Tuning an antibody against a Ferrimonas protein

The starting design is an antibody Fv set against a partly helical target, the replication region DNA-binding N-terminal sequence from Ferrimonas.

Target: MNQDILLALAKLHHQGHEVTLARLKGAATGRHPMPALIQAIKAYQADPQAVLAQLPLPETPPSPAPQQEDRLAQLERQVALLSARLEALEAKLR

Starting design: VH: EVQLVESGGGLVQPGGSLRLSCAASGFTVSNHPIHWVRQAPGKGLEWVAYISVKFEGISYADSVKGRFTISADTSKNTAYLQMNSLRAEDTAVYYCARFDYANGKYNFYWGQGTLVTVSS VL: DIQMTQSPSSLSASVGDRVTITCRASQSISSSLAWYQQKPGKAPKLLIYSASSLQSGVPSRFSGSRSGTDFTLTISSLQPEDFATYYCQQYFKRPYTFGQGTKVEIK

All structures and binding outcomes here are computed predictions, and none comes from an assay. Numbering runs sequentially along each chain, without an antibody scheme.

Heavy-chain F55 rests against the target helix bearing A10, K11 and H14. Heavy-chain CDR-H3 follows target Q49 to L57, with backbone hydrogen bonds to A53 and L55, while the light chain meets target H13, H14 and the area around Q49. Each step modifies the running best, and replacements are dropped unless marked as carried forward.

1. Heavy-chain N31→Y (CDR-H1) and K54→L (CDR-H2) replace residues lying against target P58 and L57, respectively. Do they tighten or loosen the modelled complex?

Result: They tighten it, and both are carried forward. Each keeps its partner. An aromatic ring plausibly suits proline, and leucine suits leucine, though their shares cannot be separated.

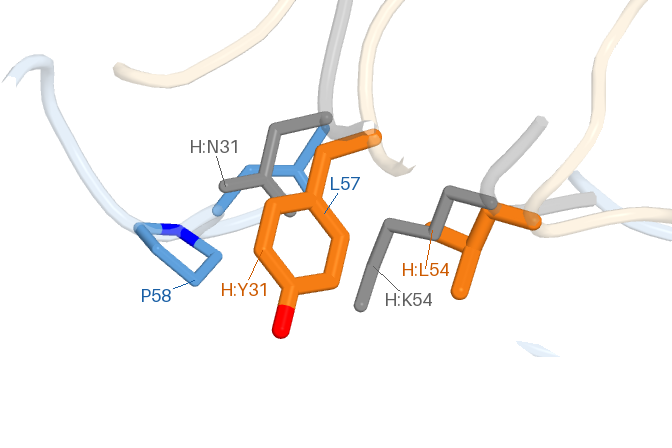
Heavy-chain N31→Y and K54→L by target L57 and P58, with old side chains gray, new ones orange and target residues blue. These views use one predicted model apiece and draw its polar contacts as dashes; the text follows the consensus of the predictions, so the two can differ.

2. Heavy-chain A102 (CDR-H3) touches target L57, and light-chain S30 (CDR-L1) hydrogen-bonds to the target A46 backbone. What would you expect of A102→E with S30→R?

Result: Much weaker predicted binding. The arginine only leans on A46, the glutamate finds no lasting partner, and the binder shifts, losing heavy-chain N103's backbone bonds to target A53 and L55. A charge may be unwelcome beside L57.

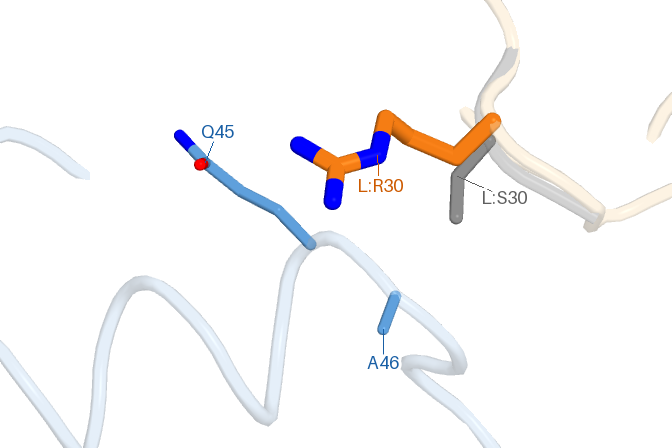
Light-chain S30→R near target Q45 and A46, with the old binder overlaid on the new pose.

3. Heavy-chain Y101 (CDR-H3) covers target Q49, L52 and A53; light-chain R94 (CDR-L3) bonds to the target H13 and H14 backbone. Are Y101→T and R94→L worth making?

Result: Probably so; a gain is predicted, and both are carried forward. The threonine hydrogen-bonds to Q49 and the backbone of Q49 and A53. The leucine lies against H14, and light-chain Y96 gains bonds to target H13 and Q49. Smaller side chains may let this polar network form.

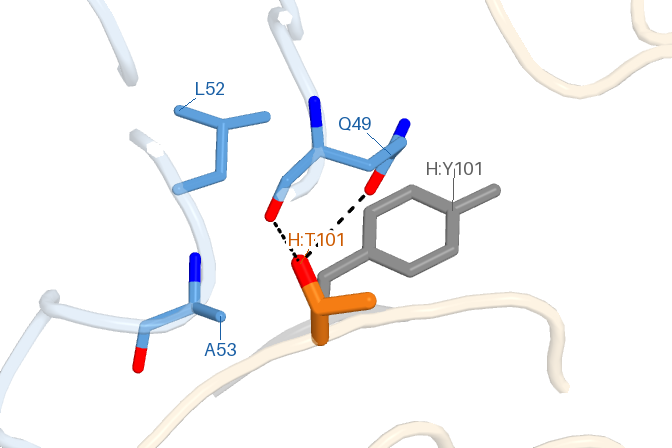
Heavy-chain Y101→T by target Q49, L52 and A53, with the old binder overlaid on the new pose.

4. Heavy-chain Y31 now touches target P58 and R77, and light-chain L94 touches target H14. Is complex formation favored or disfavored by Y31→N with L94→R?

Result: Disfavored, in the model. The arginine regains its backbone bonds, but the asparagine only grazes target L57 and P58, and light-chain Y96 loses target H13. The regained bonds apparently do not repay these losses.

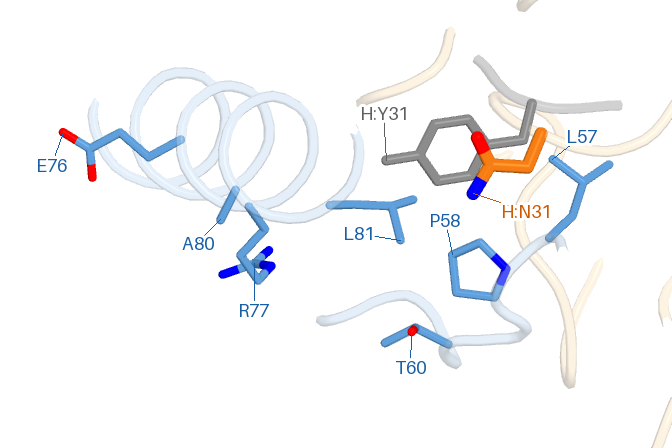
Heavy-chain Y31→N near target L57, P58 and R77.

5. Heavy-chain H32 (CDR-H1) rests on target L57, while light-chain S32 (CDR-L1) skims target D47 and Q49. After H32→I and S32→Y, is the binder better or worse than the running best?

Result: It is predicted to be far worse. The tyrosine bonds to D47, but the isoleucine hardly reaches L57, the binder moves, and heavy-chain T101 loses its bonds to the target backbone. Added bulk may crowd the Q49 site.

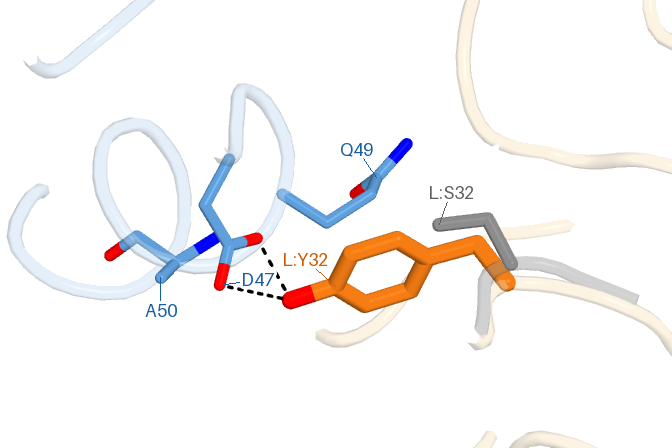
Light-chain S32→Y by target D47 and Q49, with the old binder overlaid on the new pose.

6. Heavy-chain Y31 contacts target P58 and R77, and heavy-chain G57 (CDR-H2) brushes target H14 and Q15. Would Y31→D with G57→L help or hurt?

Result: Predicted binding suffers greatly. The leucine meets H14 and Q15, but the aspartate makes little contact, the pose changes, and heavy-chain F55 loses target Q15 and L55. Both the missing ring and the filled glycine position could contribute.

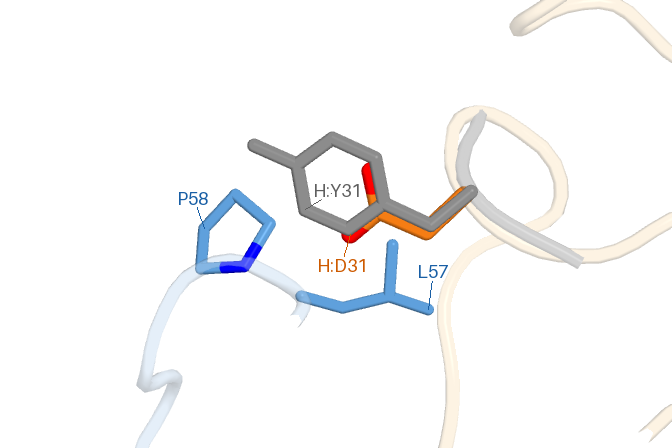
Heavy-chain Y31→D near target L57 and P58, with the old binder overlaid on the new pose.

7. Heavy-chain S52 (CDR-H2) and light-chain K93 (CDR-L3) lightly touch target H14 and H13, respectively. Do S52→E and K93→R tighten or loosen the complex?

Result: They loosen the modelled complex greatly, despite a salt bridge from the arginine to target E18. The glutamate presses on H14 while heavy-chain Y50 loses it, which suggests crowding.

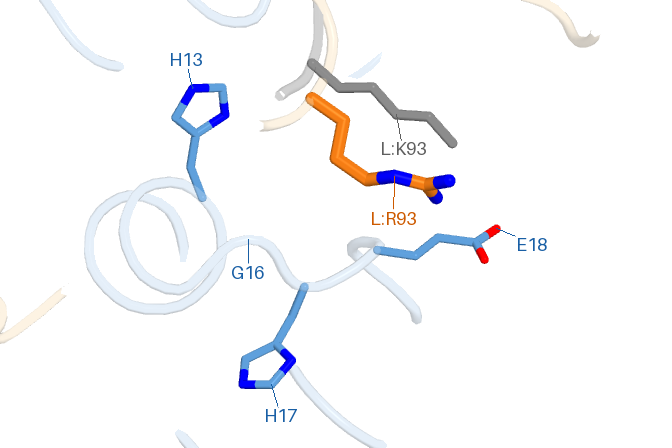
Light-chain K93→R near target H13 and E18.

8. Heavy-chain Y50 (CDR-H2) lies against target H14 and hydrogen-bonds to it; heavy-chain D100 (CDR-H3) has no lasting target contact. What might Y50→N with D100→G do?

Result: Strengthen binding, by prediction, and both are carried forward. The asparagine scarcely reaches H14 and the glycine adds no contact, but heavy-chain P33 and S52 now meet H14, and heavy-chain Y31 meets target L57. The loops may settle closer, although the contacts give no clear explanation.

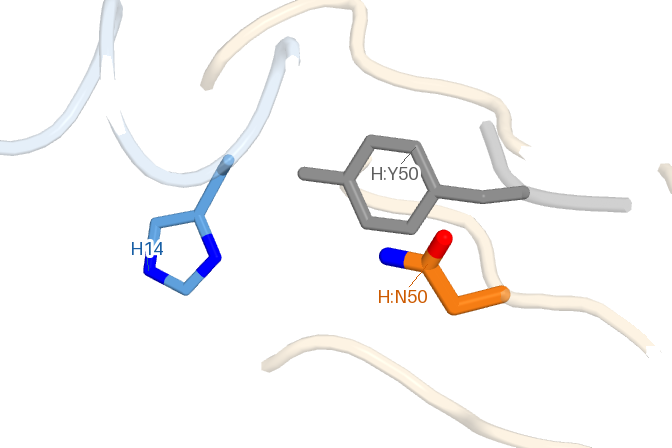
Heavy-chain Y50→N beside target H14.

9. In CDR-H3, heavy-chain N103 hydrogen-bonds to target A53, L55, L57 and E59, and heavy-chain Y106 rests on target Q49. Are N103→L and Y106→T worth making?

Result: Probably not; binding is predicted to fall. The leucine only grazes A53, and the threonine loses touch. Leucine cannot supply asparagine's side-chain bonds, which probably help hold the loop in register.

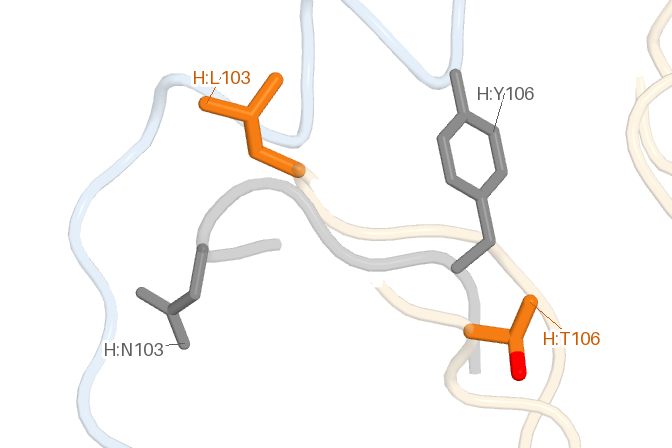
Heavy-chain N103→L and Y106→T, with the old binder overlaid on the new pose and no target residue near enough to draw.

10. Heavy-chain A102 sits on target L57, and light-chain S32 skims target D47 and Q49. Is the complex favored or disfavored by A102→Q with S32→T?

Result: Disfavored, as computed. The glutamine bonds to the target L55 and L57 backbone and the threonine stays marginal, while heavy-chain H32 loses L57 and heavy-chain T101 loosens its hold on Q49. As in steps 2 and 5, larger residues at these positions may displace their neighbors.

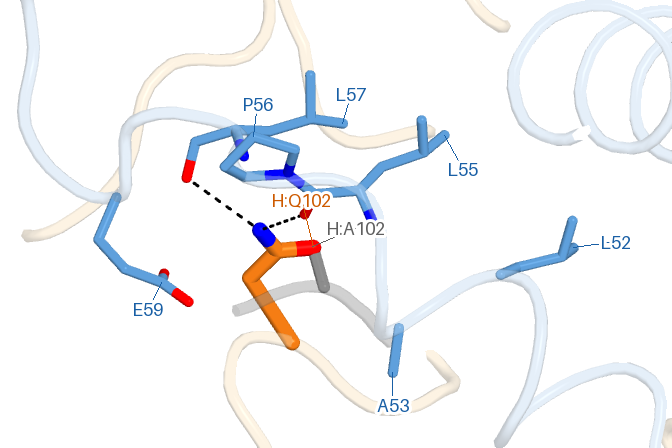
Heavy-chain A102→Q by target L55, L57 and E59.

11. Heavy-chain R98 (CDR-H3) forms a salt bridge with target E59, and heavy-chain Y106 touches target Q49. How does the binder compare after R98→N and Y106→L?

Result: Predicted binding is about the same. The bridge disappears and the leucine hardly reaches Q49, so neither contact seems essential, though heavy-chain T101's new contact with target L52 may compensate.

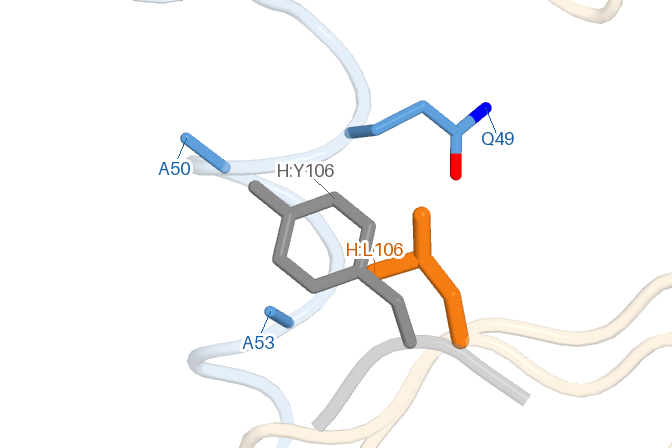
Heavy-chain Y106→L near target Q49, A50 and A53.

12. Heavy-chain Y31 now spans target L57, P58 and A80, and light-chain L94 still touches target H14. In this setting, would Y31→N with L94→R help or hurt?

Result: Predicted binding suffers, as in step 4. The arginine bonds to the target H13 and H14 backbone, but the asparagine makes little contact and light-chain Y96 loses both its bonds. Arginine may disturb that neighboring tyrosine.

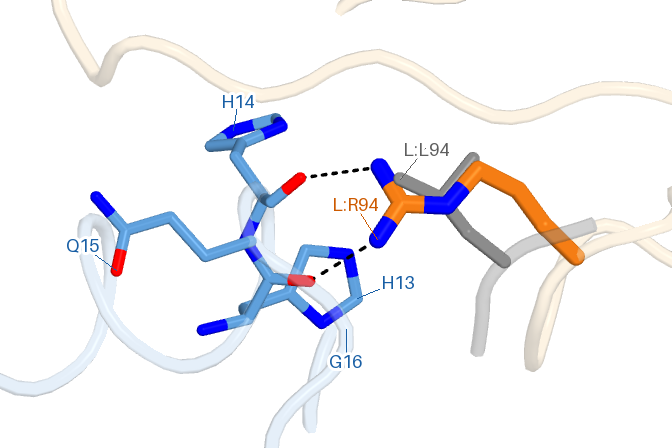
Light-chain L94→R beside target H13 and H14.

13. Heavy-chain F55 (CDR-H2) nestles among target L7, A10, K11, H14 and L55; light-chain Y96 (CDR-L3) bonds to target H13 and Q49. Do F55→Y and Y96→L tighten or loosen the complex?

Result: They loosen it in the model. The new tyrosine loses L7 and L55, and the leucine has no stable partner. A hydroxyl seems ill suited to the leucine-lined patch, yet useful between H13 and Q49.

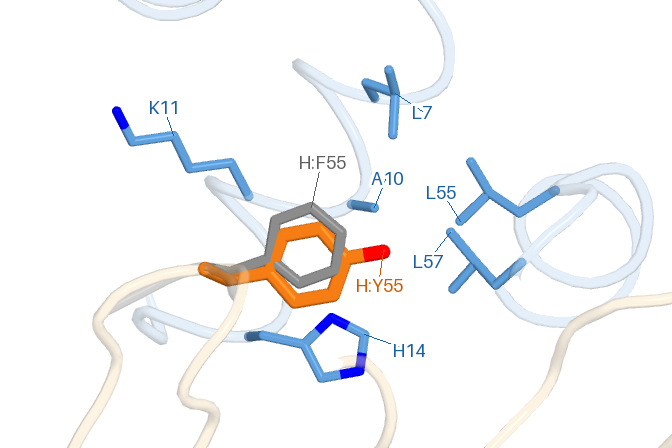
Heavy-chain F55→Y among target L7, A10, K11, H14 and L55.

14. Heavy-chain L54 touches target L57, and heavy-chain T101 bonds to target Q49 and A53. What would you expect of L54→S with T101→Y?

Result: A large predicted loss. The serine loses L57, the tyrosine touches Q49 and A53 without hydrogen bonds, and heavy-chain N103 loses its backbone bond to A53. Lost nonpolar contact and lost polar anchoring probably both count.

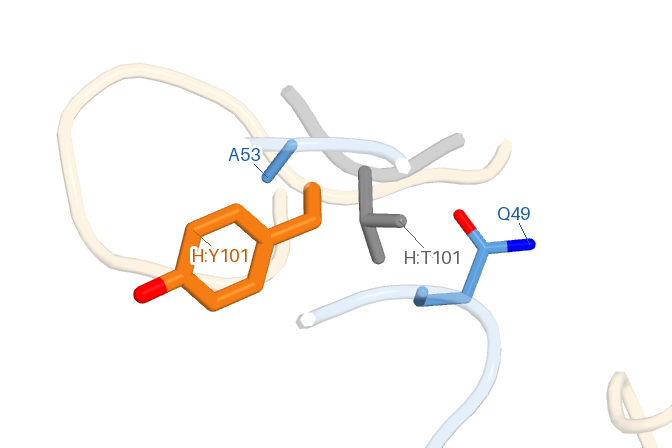
Heavy-chain T101→Y by target Q49 and A53, with the old binder overlaid on the new pose.

15. In CDR-H1, heavy-chain T28 touches target T60 and pairs backbones with target E59, while heavy-chain S30 grazes target E76. Are T28→H and S30→L worth making?

Result: Not for binding; little change is expected. The histidine keeps the backbone bond and meets target P61 and P62, while the leucine has no lasting contact. This edge appears tolerant.

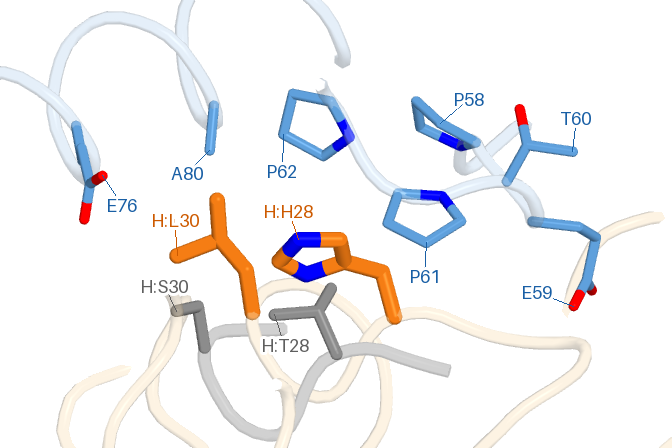
Heavy-chain T28→H and S30→L near target E59 to P62 and E76.

16. Heavy-chain F27 (CDR-H1) brushes target E59 and P61, and heavy-chain G57 brushes target H14 and Q15. Is the complex favored or disfavored by F27→L with G57→Y?

Result: Strongly disfavored, by prediction. The leucine skims target T60 and the tyrosine bonds to the Q15 backbone, but heavy-chain S52 loses H14 and light-chain Y96 loses target Q49. Together with step 6, this suggests that bulk fits poorly at heavy-chain 57.

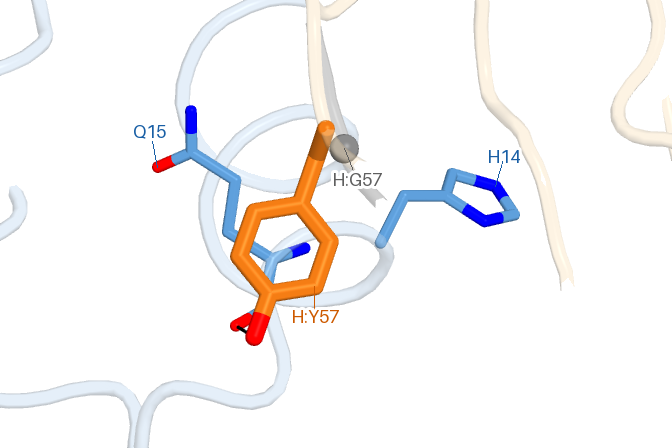
Heavy-chain G57→Y by target H14 and Q15, with the old binder overlaid on the new pose.

The best design overall comes from step 8 and is predicted to bind far better than the start, with a confidently modelled interface. It carries heavy-chain N31→Y, Y50→N, K54→L, D100→G and Y101→T, plus light-chain R94→L.

Final design: VH: EVQLVESGGGLVQPGGSLRLSCAASGFTVSYHPIHWVRQAPGKGLEWVANISVLFEGISYADSVKGRFTISADTSKNTAYLQMNSLRAEDTAVYYCARFGTANGKYNFYWGQGTLVTVSS VL: DIQMTQSPSSLSASVGDRVTITCRASQSISSSLAWYQQKPGKAPKLLIYSASSLQSGVPSRFSGSRSGTDFTLTISSLQPEDFATYYCQQYFKLPYTFGQGTKVEIK

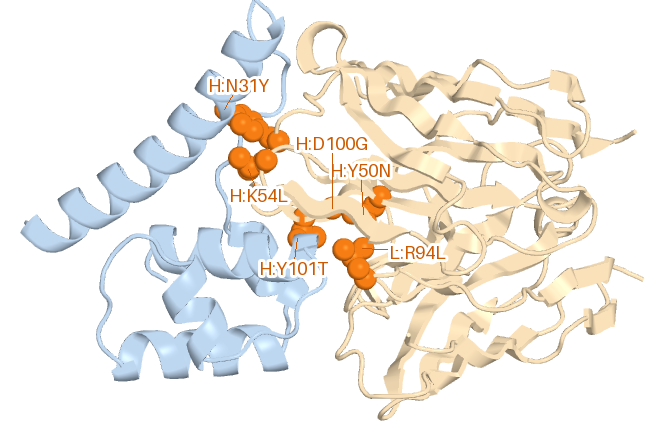
The whole final complex, with the target pale blue, the binder pale orange and side chains that differ from the start as orange spheres.

Because replacements come in pairs, preferences at single positions are inferences. The predictions favor nonpolar cover on target L57 and P58 from heavy-chain Y31, L54 and A102, phenylalanine at heavy-chain 55 against the target's first helix, and leucine at light-chain 94 against target H14. They favor compact hydrogen-bonding residues, heavy-chain T101 and N103, along target Q49 to E59, with light-chain Y96 bridging target H13 and Q49. The smaller heavy-chain pair N50 and G100 is also preferred.

They disfavor enlarging heavy-chain 52, 57 and 102 or light-chain 32, and putting short polar residues at heavy-chain 31. A new hydrogen bond or salt bridge tends not to pay in these models when it comes at the cost of the contacts around it.